The target is a DUF2158 domain-containing protein from Dyadobacter sp. CECT 9275.

Target sequence: MKVPNTFPRNYSNPEWCPIQIYRKGDTIVLKLNKYHVPLSPGAGNAMESEDHPILGKVILHFHPIANVVFVSLFGEVIRFNEDTCLN

Starting nanobody, numbered sequentially along the chain: QVQLQESGGGLEQPGGSLRLSCATSGVLKNVLEEGWYRQAPGKQRELVATFLLGGDIAYADFVEGRFTISRDNAKNTVYLQMNGLRPEDTAVYYCHALEFDSRGNRLVHYWGQGTQVTVSS

Modelled complex:
């Protein structure tokens, strides 16, 4: 129960392109730049992708109470903060 | 092998205080979260307070300023100072760390054994 109920949600990090997390039917999708990466539940309550030809396997973890998401890319983990100009 | 060991739980009166400690043995890399969860009987385990990657702290709303998380890096120990205790704070408190294992490309959760906090009238 760590996936948000409302979508889309936008997140940023000053050193990376911003990301959007959105729902397409029952599937959660990560948008990074022009890439759209479907995610499914994985180990450790993370969301995981199949191997993407450019991005590789993506791991995504929504924080339970902070407005952040942790995303693995290229063997590193990046913190993205939710864009919350009103909240 | 990374292991977390809690201590400092006990019985307190409402309005009282306790300080929980969590000693970490081993080395954590790529730490995303390090802090405290709790689980009351019949309830799901819930986040209380955590340090986040980036250095900031997140507290659950129910903390309402009563608890403070802190860290002693020389002792590899994380603390939870619990003030203004209420009966609804009665739970087992677990130390927690979340690590990204880059070799295995996965998130790994570490949990301590838990320490009981009981607040009675």
């Amino acid at each position: 129960m760590k996936v948000p109920n409302t979508f889309p949600r936008n997140y940023s990090n000053p050193e990376w392109c911003p990301i959007q997390i959105y729902r397409k039917g029952d599937t959660i999708v990560l948008k990074l730049n022009k890439y759209h990466v479907p995610l499914s539940p994985g180990a450790g309550n993370a969301m995981e992708s199949e191997d993407h030809p450019i991005l590789g396997k993506v791991i995504l973890h929504f924080h339970p109470i902070a407005n952040v998401v942790f995303v693995s890319l290229f063997g590193e983990v990046i913190r993205f903060n939710e864009d919350t100009c009103l909240n | 092998q990374v292991q977390l060991q809690e201590s400092g739980g006990g019985l307190e009166q409402p309005g009282g205080s306790l300080r929980l400690s969590c000693a970490t043995s081993g080395v954590l890399k790529n730490v995303l979260e390090e802090g405290w969860y709790r689980q009351a009987p019949g309830k799901q385990r819930e986040l209380v307070a955590t340090f986040l990657l980036g250095g900031d702290i997140a507290y659950a709303d129910f903390v309402e300023g009563r608890f403070t998380i802190s860290r002693d890096n020389a002792k590899n120990t994380v603390y939870l100072q619990m003030n203004g205790l209420r009966p609804e704070d009665t739970a087992v408190y677990y130390c927690h760390a979340l690590e990204f294992d880059s070799r295995g490309n996965r998130l790994v959760h570490y949990w301590g054994q838990g320490t009981q906090v009981t607040v009675s009238s």

No binding was measured; every structure and outcome here is a computed prediction.

## Mutant 1

Problem. The starting nanobody is the first reference. In its CDR2, Thr50 grazes target His63 and Leu52 packs against it. Is Thr50Asn with Leu52Lys expected to enhance or reduce affinity?

Solution. It is expected to reduce it greatly. No reliable binding pose emerges. Putting a charge in place of a hydrophobic contact may be costly, though Asn50 could also be responsible.

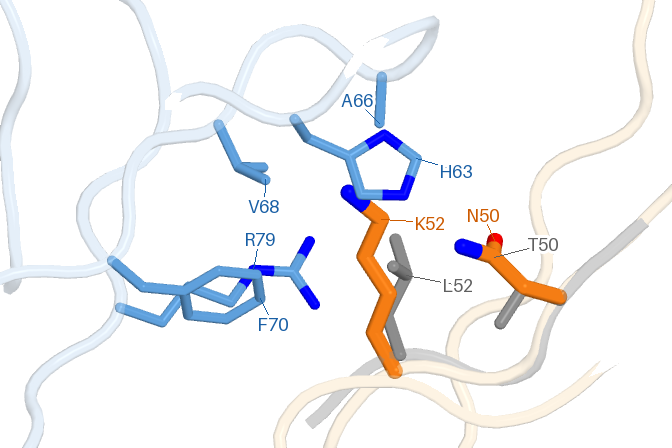
Leu52Lys and Thr50Asn, overlaid on the reference pose near target His63 and Phe70, with old side chains gray, new ones orange and target residues blue. Dashes in these pictures mark polar contacts in a single prediction; a bond that most other predictions lack is treated as absent in the text.

## Mutant 2

Problem. Binder Asp56 (CDR2) forms a salt bridge with target Arg79, and binder Leu98 (CDR3) packs against target His61. Does Asp56Gly with Leu98Gly bring stronger predicted binding?

Solution. No, predicted binding weakens sharply, and the pose becomes uncertain. Glycine has no side chain to supply either contact and loosens the backbone, so either change could be to blame.

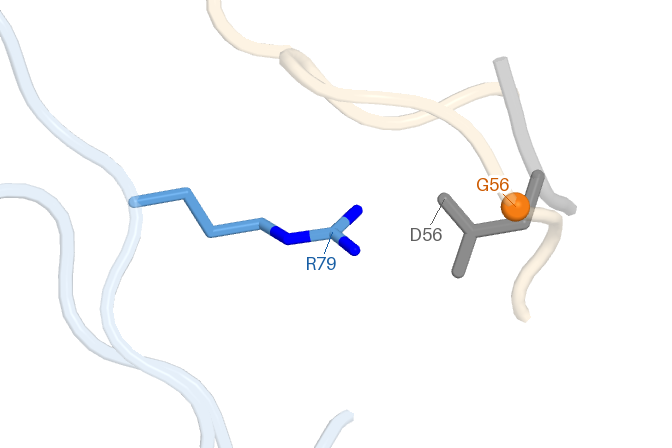
Asp56Gly beside target Arg79.

## Mutant 3

Problem. In binder CDR2, Ala58 rests on target Ile65, which Tyr59 only brushes. Which way does predicted affinity move with Ala58Asp and Tyr59Phe?

Solution. Steeply downward, with no dependable pose. A carboxylate beside hydrophobic Ile65 is the likelier problem, although Tyr59Phe is not tested separately.

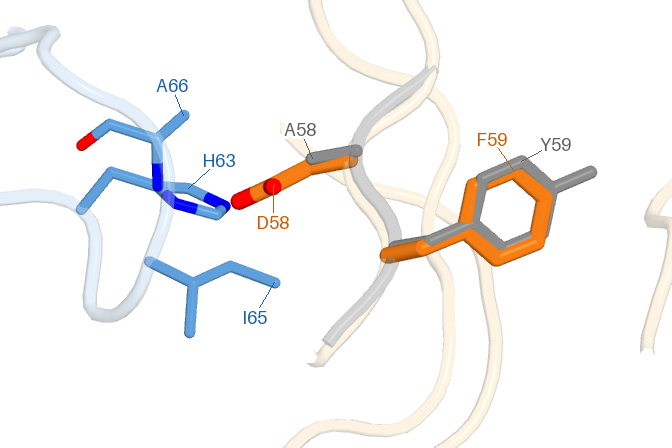
Ala58Asp and Tyr59Phe, overlaid on the reference pose near target His63, Ile65 and Ala66.

## Mutant 4

Problem. Binder Leu53 (CDR2) packs against target Phe70 and makes a backbone hydrogen bond to target Arg79. Binder Ser102 (CDR3) skims target Gly75. Is Leu53Arg with Ser102Lys a good or bad idea for binding?

Solution. A good idea: predicted affinity rises, and this mutant becomes the reference. Arg53 gives up the Phe70 packing, keeps the backbone bond and hydrogen-bonds to the backbone of target Val77. Lys102 packs on Gly75 and forms a salt bridge with target Glu76. Both long, basic side chains find polar partners, so either may contribute.

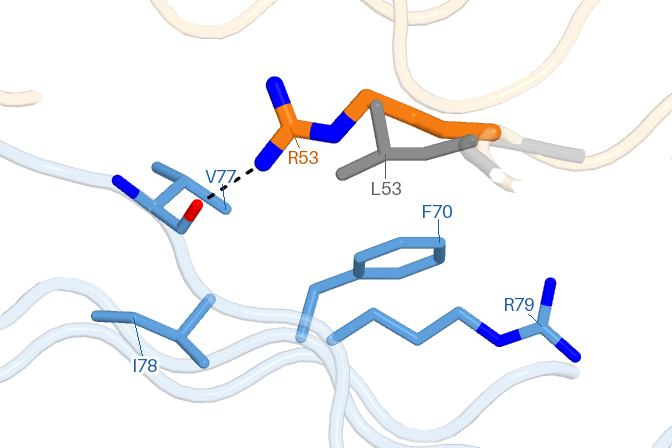
Leu53Arg near target Phe70, Val77 and Arg79.

## Mutant 5

Problem. In binder CDR3, Asn105 lightly touches target Lys57, Ile59 and Ser72, while Leu107 packs against target Ile59 and His61. What happens to binding with Asn105Gly and Leu107Thr?

Solution. Predicted binding deteriorates badly. Gly105 only brushes Ile59, Thr107 makes no lasting contact, and binder His109 loses its hold on target Gly44. Binder Arg53 trades its Val77 bond for Phe70 packing, and binder Glu33 gains a hydrogen bond to target His63. Threonine is probably too short and polar to replace leucine, and Gly105 may loosen the loop.

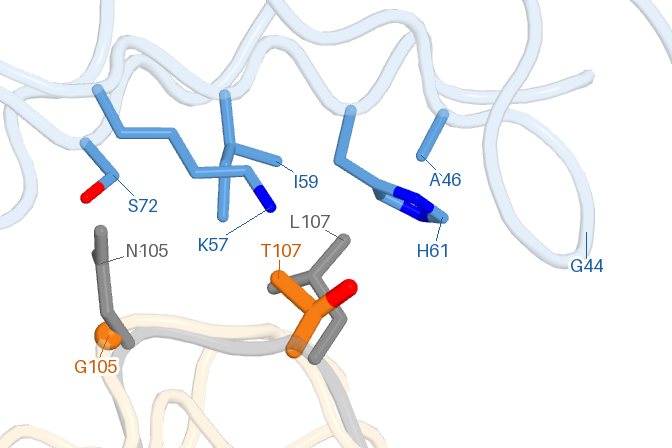
Leu107Thr and Asn105Gly near target Lys57, Ile59 and His61.

## Mutant 6

Problem. Binder Asp56 pairs with target Arg79, and binder Phe100 (CDR3) lies across target Ser72, Gly75 and Val77. Does Asp56Glu with Phe100Val sort as a stronger binder, a weaker binder or no change?

Solution. A much weaker binder, by prediction, with no trustworthy pose. Valine probably cannot cover the surface that the ring does, and glutamate's extra length may also matter.

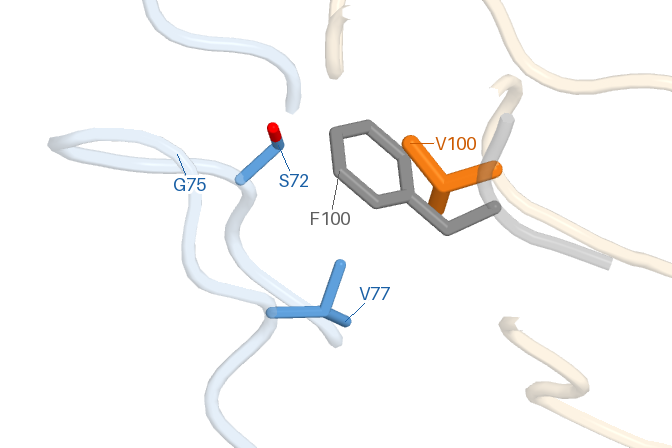
Phe100Val near target Ser72, Gly75 and Val77.

## Mutant 7

Problem. Binder Thr50 grazes target His63, and binder Leu107 sits against target Ile59 and His61. Is Thr50Ala with Leu107Glu expected to enhance or reduce affinity?

Solution. It is expected to reduce it severely, and the complex cannot be placed reliably. Burying a charge against Ile59 is a plausible cause, though Ala50 may contribute.

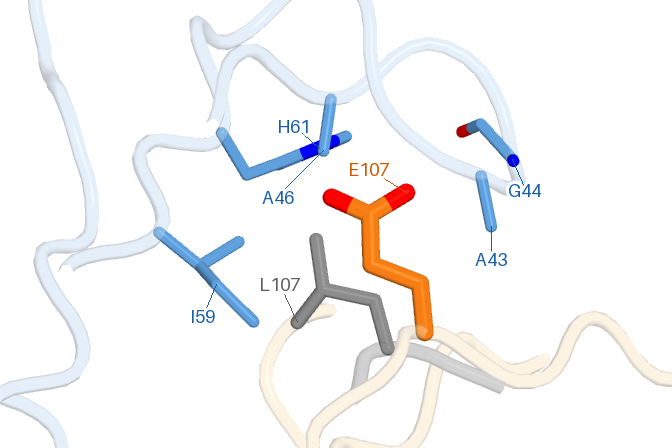
Leu107Glu near target Ala46, Ile59 and His61.

## Mutant 8

Problem. Binder Leu32 (CDR1) packs against target Phe70 and Val77, while binder Asn105 skims target Lys57, Ile59 and Ser72. Does Leu32Met with Asn105Ser bring stronger predicted binding?

Solution. No, predicted binding weakens. Met32 keeps leucine's partners, Ser105 brushes only Ile59, and binder Glu33 gains a hydrogen bond to target His63. The contacts do not clearly explain the decline, though flexible methionine may fit less snugly.

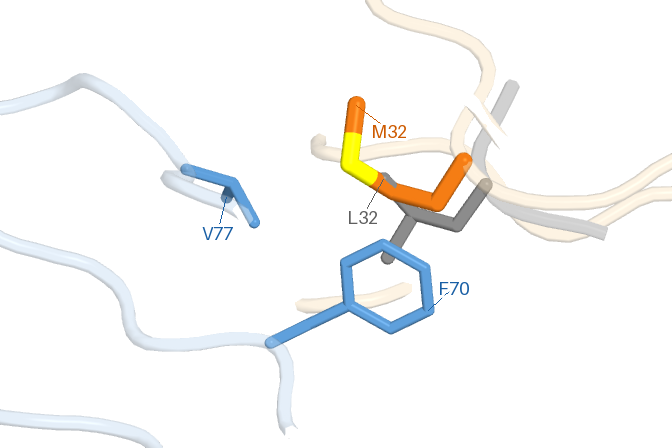
Leu32Met against target Phe70 and Val77.

## Mutant 9

Problem. Binder Phe100 covers target Ser72, Gly75 and Val77, and binder Leu107 meets target Ile59 and His61. Which way does predicted affinity move with Phe100Leu and Leu107Arg?

Solution. Far downward, leaving no credible pose. Position 100 loses its flat ring while position 107 again brings a charge to a largely nonpolar patch. Either could account for the loss.

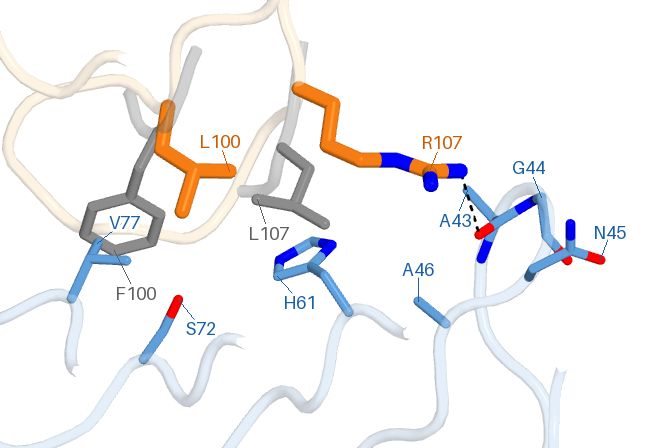
Leu107Arg and Phe100Leu near target Ala46, His61, Ser72 and Val77.

## Mutant 10

Problem. Binder Arg53 hydrogen-bonds to the backbone of target Val77 and, through its own backbone, to target Arg79. Binder Tyr59 brushes target Ile65. Is Arg53Asn with Tyr59Leu a good or bad idea for binding?

Solution. Neither, really: predicted binding holds about steady, and the reference stays. Asn53 loses those bonds but packs against target Phe70, binder Leu52 now meets Arg79, and Leu59 still just brushes Ile65. Gains may offset losses, which suggests that arginine is not essential at 53.

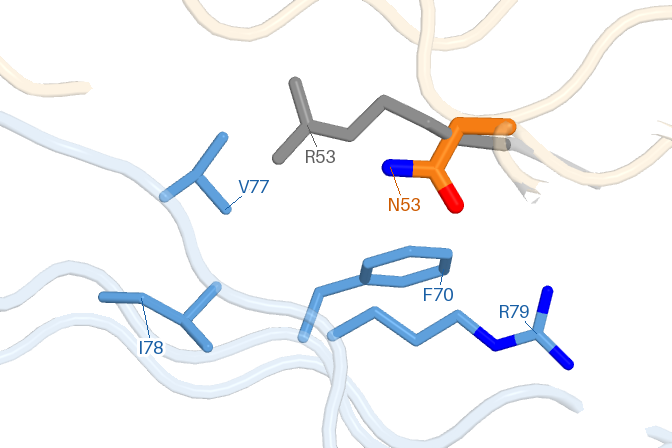
Arg53Asn near target Phe70, Val77 and Arg79.

## Mutant 11

Problem. Binder Leu52 packs against target His63, and binder Asn105 has only glancing contact with target Lys57, Ile59 and Ser72. What happens to binding with Leu52Ile and Asn105Ile?

Solution. Predicted binding improves, making this the new reference. Ile52 reaches target Phe70 as well as His63, and Ile105 packs against Lys57 and target Gly75. Binder Thr50 also settles onto His63, and binder Arg53 onto Phe70. Fuller nonpolar packing probably explains the gain, though neither change can be credited alone.

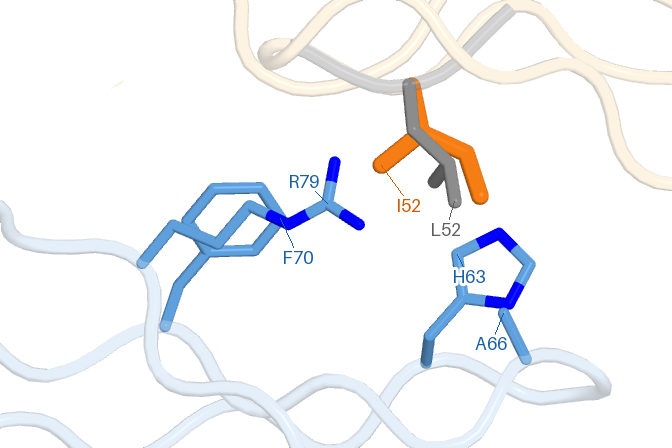
Leu52Ile near target His63 and Phe70.

## Mutant 12

Problem. Binder Gly54 (CDR2) skims target Arg79, and binder Leu107 now packs against target Ala46, Ile59 and His61. Does Gly54Gln with Leu107Tyr sort as a stronger binder, a weaker binder or no change?

Solution. It is predicted to be a much weaker binder. Gln54 still only skims Arg79. Tyr107 packs against target Ile59, Leu60, His61, Phe70 and Val77 and hydrogen-bonds to the Ile59 and Phe70 backbones. However, binder Phe100 loses target Gly75 and Glu76, and binder Ile105 loses target Lys57. The bulky ring may displace the rest of CDR3, or CDR2 may need its glycine.

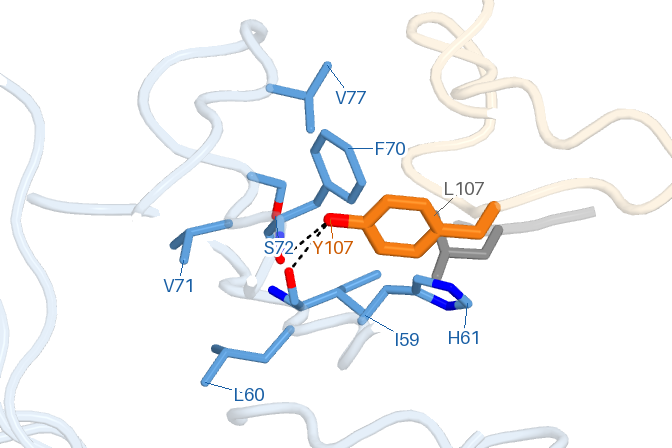
Leu107Tyr among target Ile59, His61, Phe70 and Val77.

## Mutant 13

Problem. Binder Asp56 makes its salt bridge with target Arg79, and binder Arg106 (CDR3) grazes target Ile59. Is Asp56Glu with Arg106Tyr expected to enhance or reduce affinity?

Solution. It is expected to reduce it greatly. Glu56 keeps the salt bridge and Tyr106 still grazes Ile59, but binder Phe100 and Ile105 both lose their packing on target Gly75. The changed residues' own contacts do not explain the drop; a shift in CDR3 might.

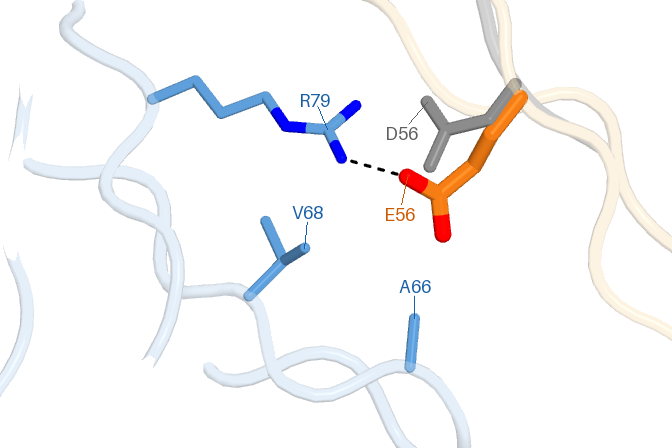
Asp56Glu near target Val68 and Arg79.

## Mutant 14

Problem. Binder Leu32 packs against target Phe70 and Val77. Binder Arg53 rests on Phe70 and hydrogen-bonds with Val77 and target Arg79. Does Leu32Ile with Arg53Gly bring stronger predicted binding?

Solution. No, predicted binding weakens sharply. Ile32 trades Val77 for target His61, and Gly53 retains only the backbone bond to Arg79. Binder Thr50 slips off target His63, and binder Phe100 off target Gly75 and Glu76. Binder Glu33 and Gly104 newly contact target Pro64 and Ser72, respectively, but poorer coverage around Phe70 and Val77 probably outweighs that.

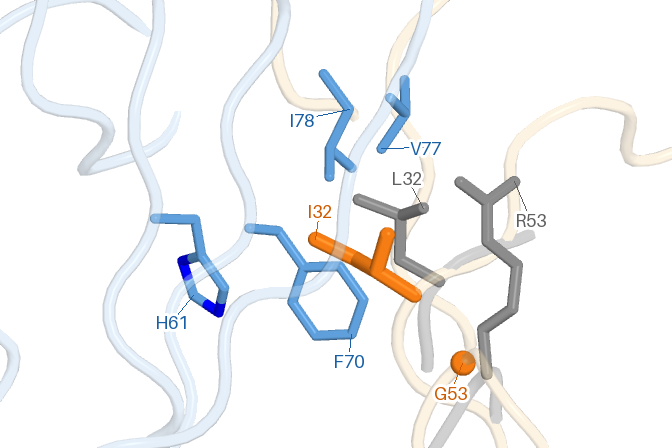
Arg53Gly and Leu32Ile near target His61, Phe70 and Val77.

## Mutant 15

Problem. Binder Asn30 (CDR1) has no persistent target contact, while binder Phe100 lies across target Ser72, Gly75, Glu76 and Val77. Which way does predicted affinity move with Asn30Ile and Phe100Tyr?

Solution. Upward, and this mutant becomes the reference. Ile30 just brushes Val77. Tyr100 keeps the ring's packing, except on Glu76, and hydrogen-bonds to the Gly75 backbone. Binder Ile105 exchanges its Gly75 packing for a backbone hydrogen bond to target Lys57, while binder Arg53 loses its Val77 bond. A ring with a polar tip seems to suit this exposed backbone, though Ile30 may share the credit.

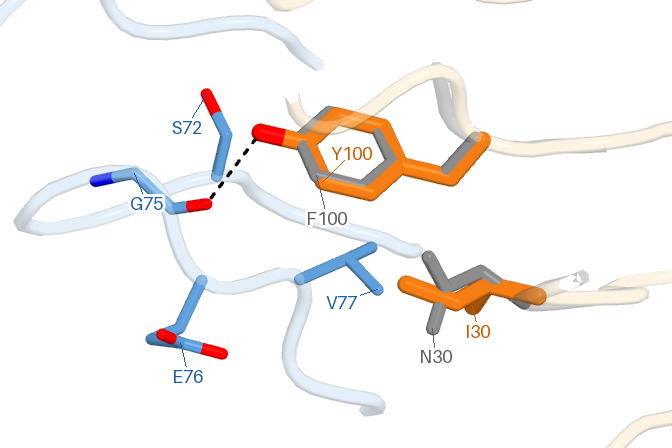
Phe100Tyr and Asn30Ile near target Ser72, Gly75 and Val77.

## Mutant 16

Problem. Binder Ala58 now lightly touches target His63, Ile65 and Ala66, and binder Arg106 grazes target Ile59. Is Ala58Asn with Arg106Leu a good or bad idea for binding?

Solution. A bad idea: predicted binding drops steeply, and no pose is convincing. Like aspartate, asparagine may be too large and polar for position 58. This is also another large decline that accompanies replacing Arg106, so the cause remains open.

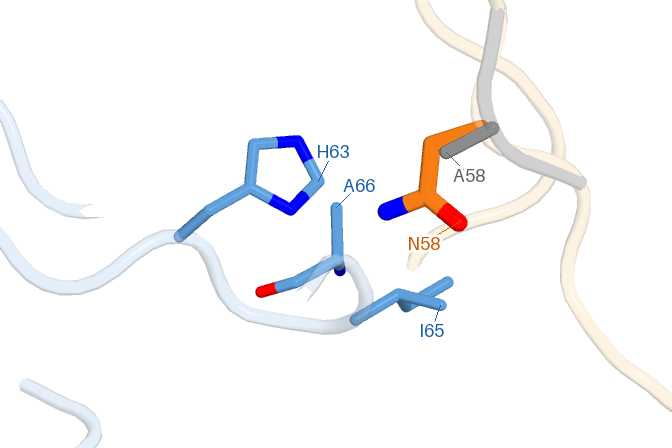
Ala58Asn, overlaid on the reference pose near target His63, Ile65 and Ala66.

## Mutant 17

Problem. Binder Gly55 (CDR2) skims target Arg79, and binder Lys102 forms a salt bridge with target Glu76. What happens to binding with Gly55Leu and Lys102Ile?

Solution. Predicted binding deteriorates greatly. Leu55 makes no lasting contact, Ile102 merely brushes target Gly75, and binder Ile105 loses its backbone bond to target Lys57. Losing the salt bridge probably matters, and leucine may also strain a turn suited to glycine.

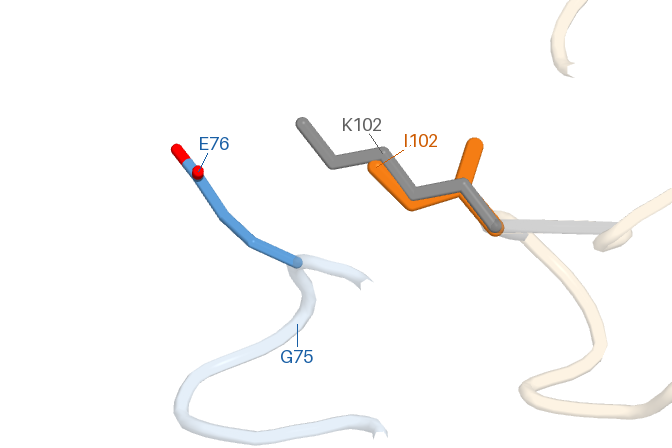
Lys102Ile near target Gly75 and Glu76.

## What the target wants

Mutant 15 is the best design, with a confidently modelled interface and far better predicted binding than the start. It carries Asn30Ile, Leu52Ile, Leu53Arg, Phe100Tyr, Ser102Lys and Asn105Ile.

Final sequence: QVQLQESGGGLEQPGGSLRLSCATSGVLKIVLEEGWYRQAPGKQRELVATFIRGGDIAYADFVEGRFTISRDNAKNTVYLQMNGLRPEDTAVYYCHALEYDKRGIRLVHYWGQGTQVTVSS

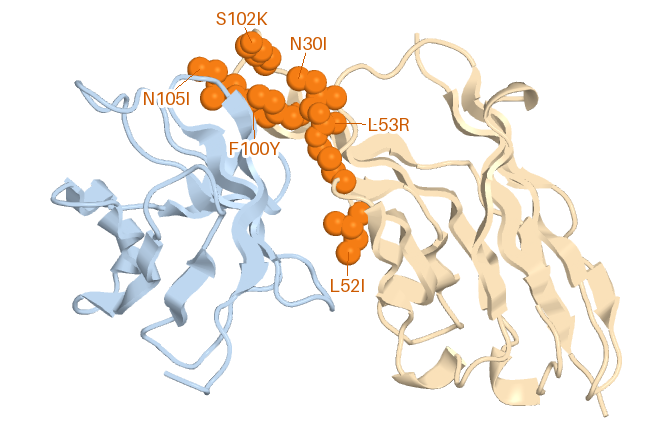
The final complex, with the target pale blue, the binder pale orange and side chains that differ from the start as orange spheres.

The predictions favor well-fitted aliphatic side chains over the target's strands: binder Leu32 on target Phe70 and Val77, Ile52 on His63 and Phe70, Leu98 on His61, Ile105 on Lys57 and Ile59, and Leu107 on Ala46, Ile59 and His61. Binder position 100 appears to need an aromatic ring over target Ser72, Gly75 and Val77, with tyrosine adding a hydrogen bond.

Around this packing, they favor complementary charges, with binder Asp56 facing target Arg79 and binder Lys102 facing target Glu76. Binder Glu33 and His109 keep hydrogen bonds to target His61 and Gly44, respectively, while binder Thr50 rests on target His63 and framework Leu47 on target Pro64 and Ile65. Binder position 53 seems to accept arginine or asparagine.

The predictions disfavor charge at binder positions 52 and 107, shorter or bulkier replacements for Leu107, aliphatic residues at 100, larger polar residues at 58, and stripping contact residues down to glycine. Mutants that replace Leu32, Gly54, Gly55, Asp56 or Arg106 also fare poorly. Since every mutant pairs two changes, each single-position preference remains an inference.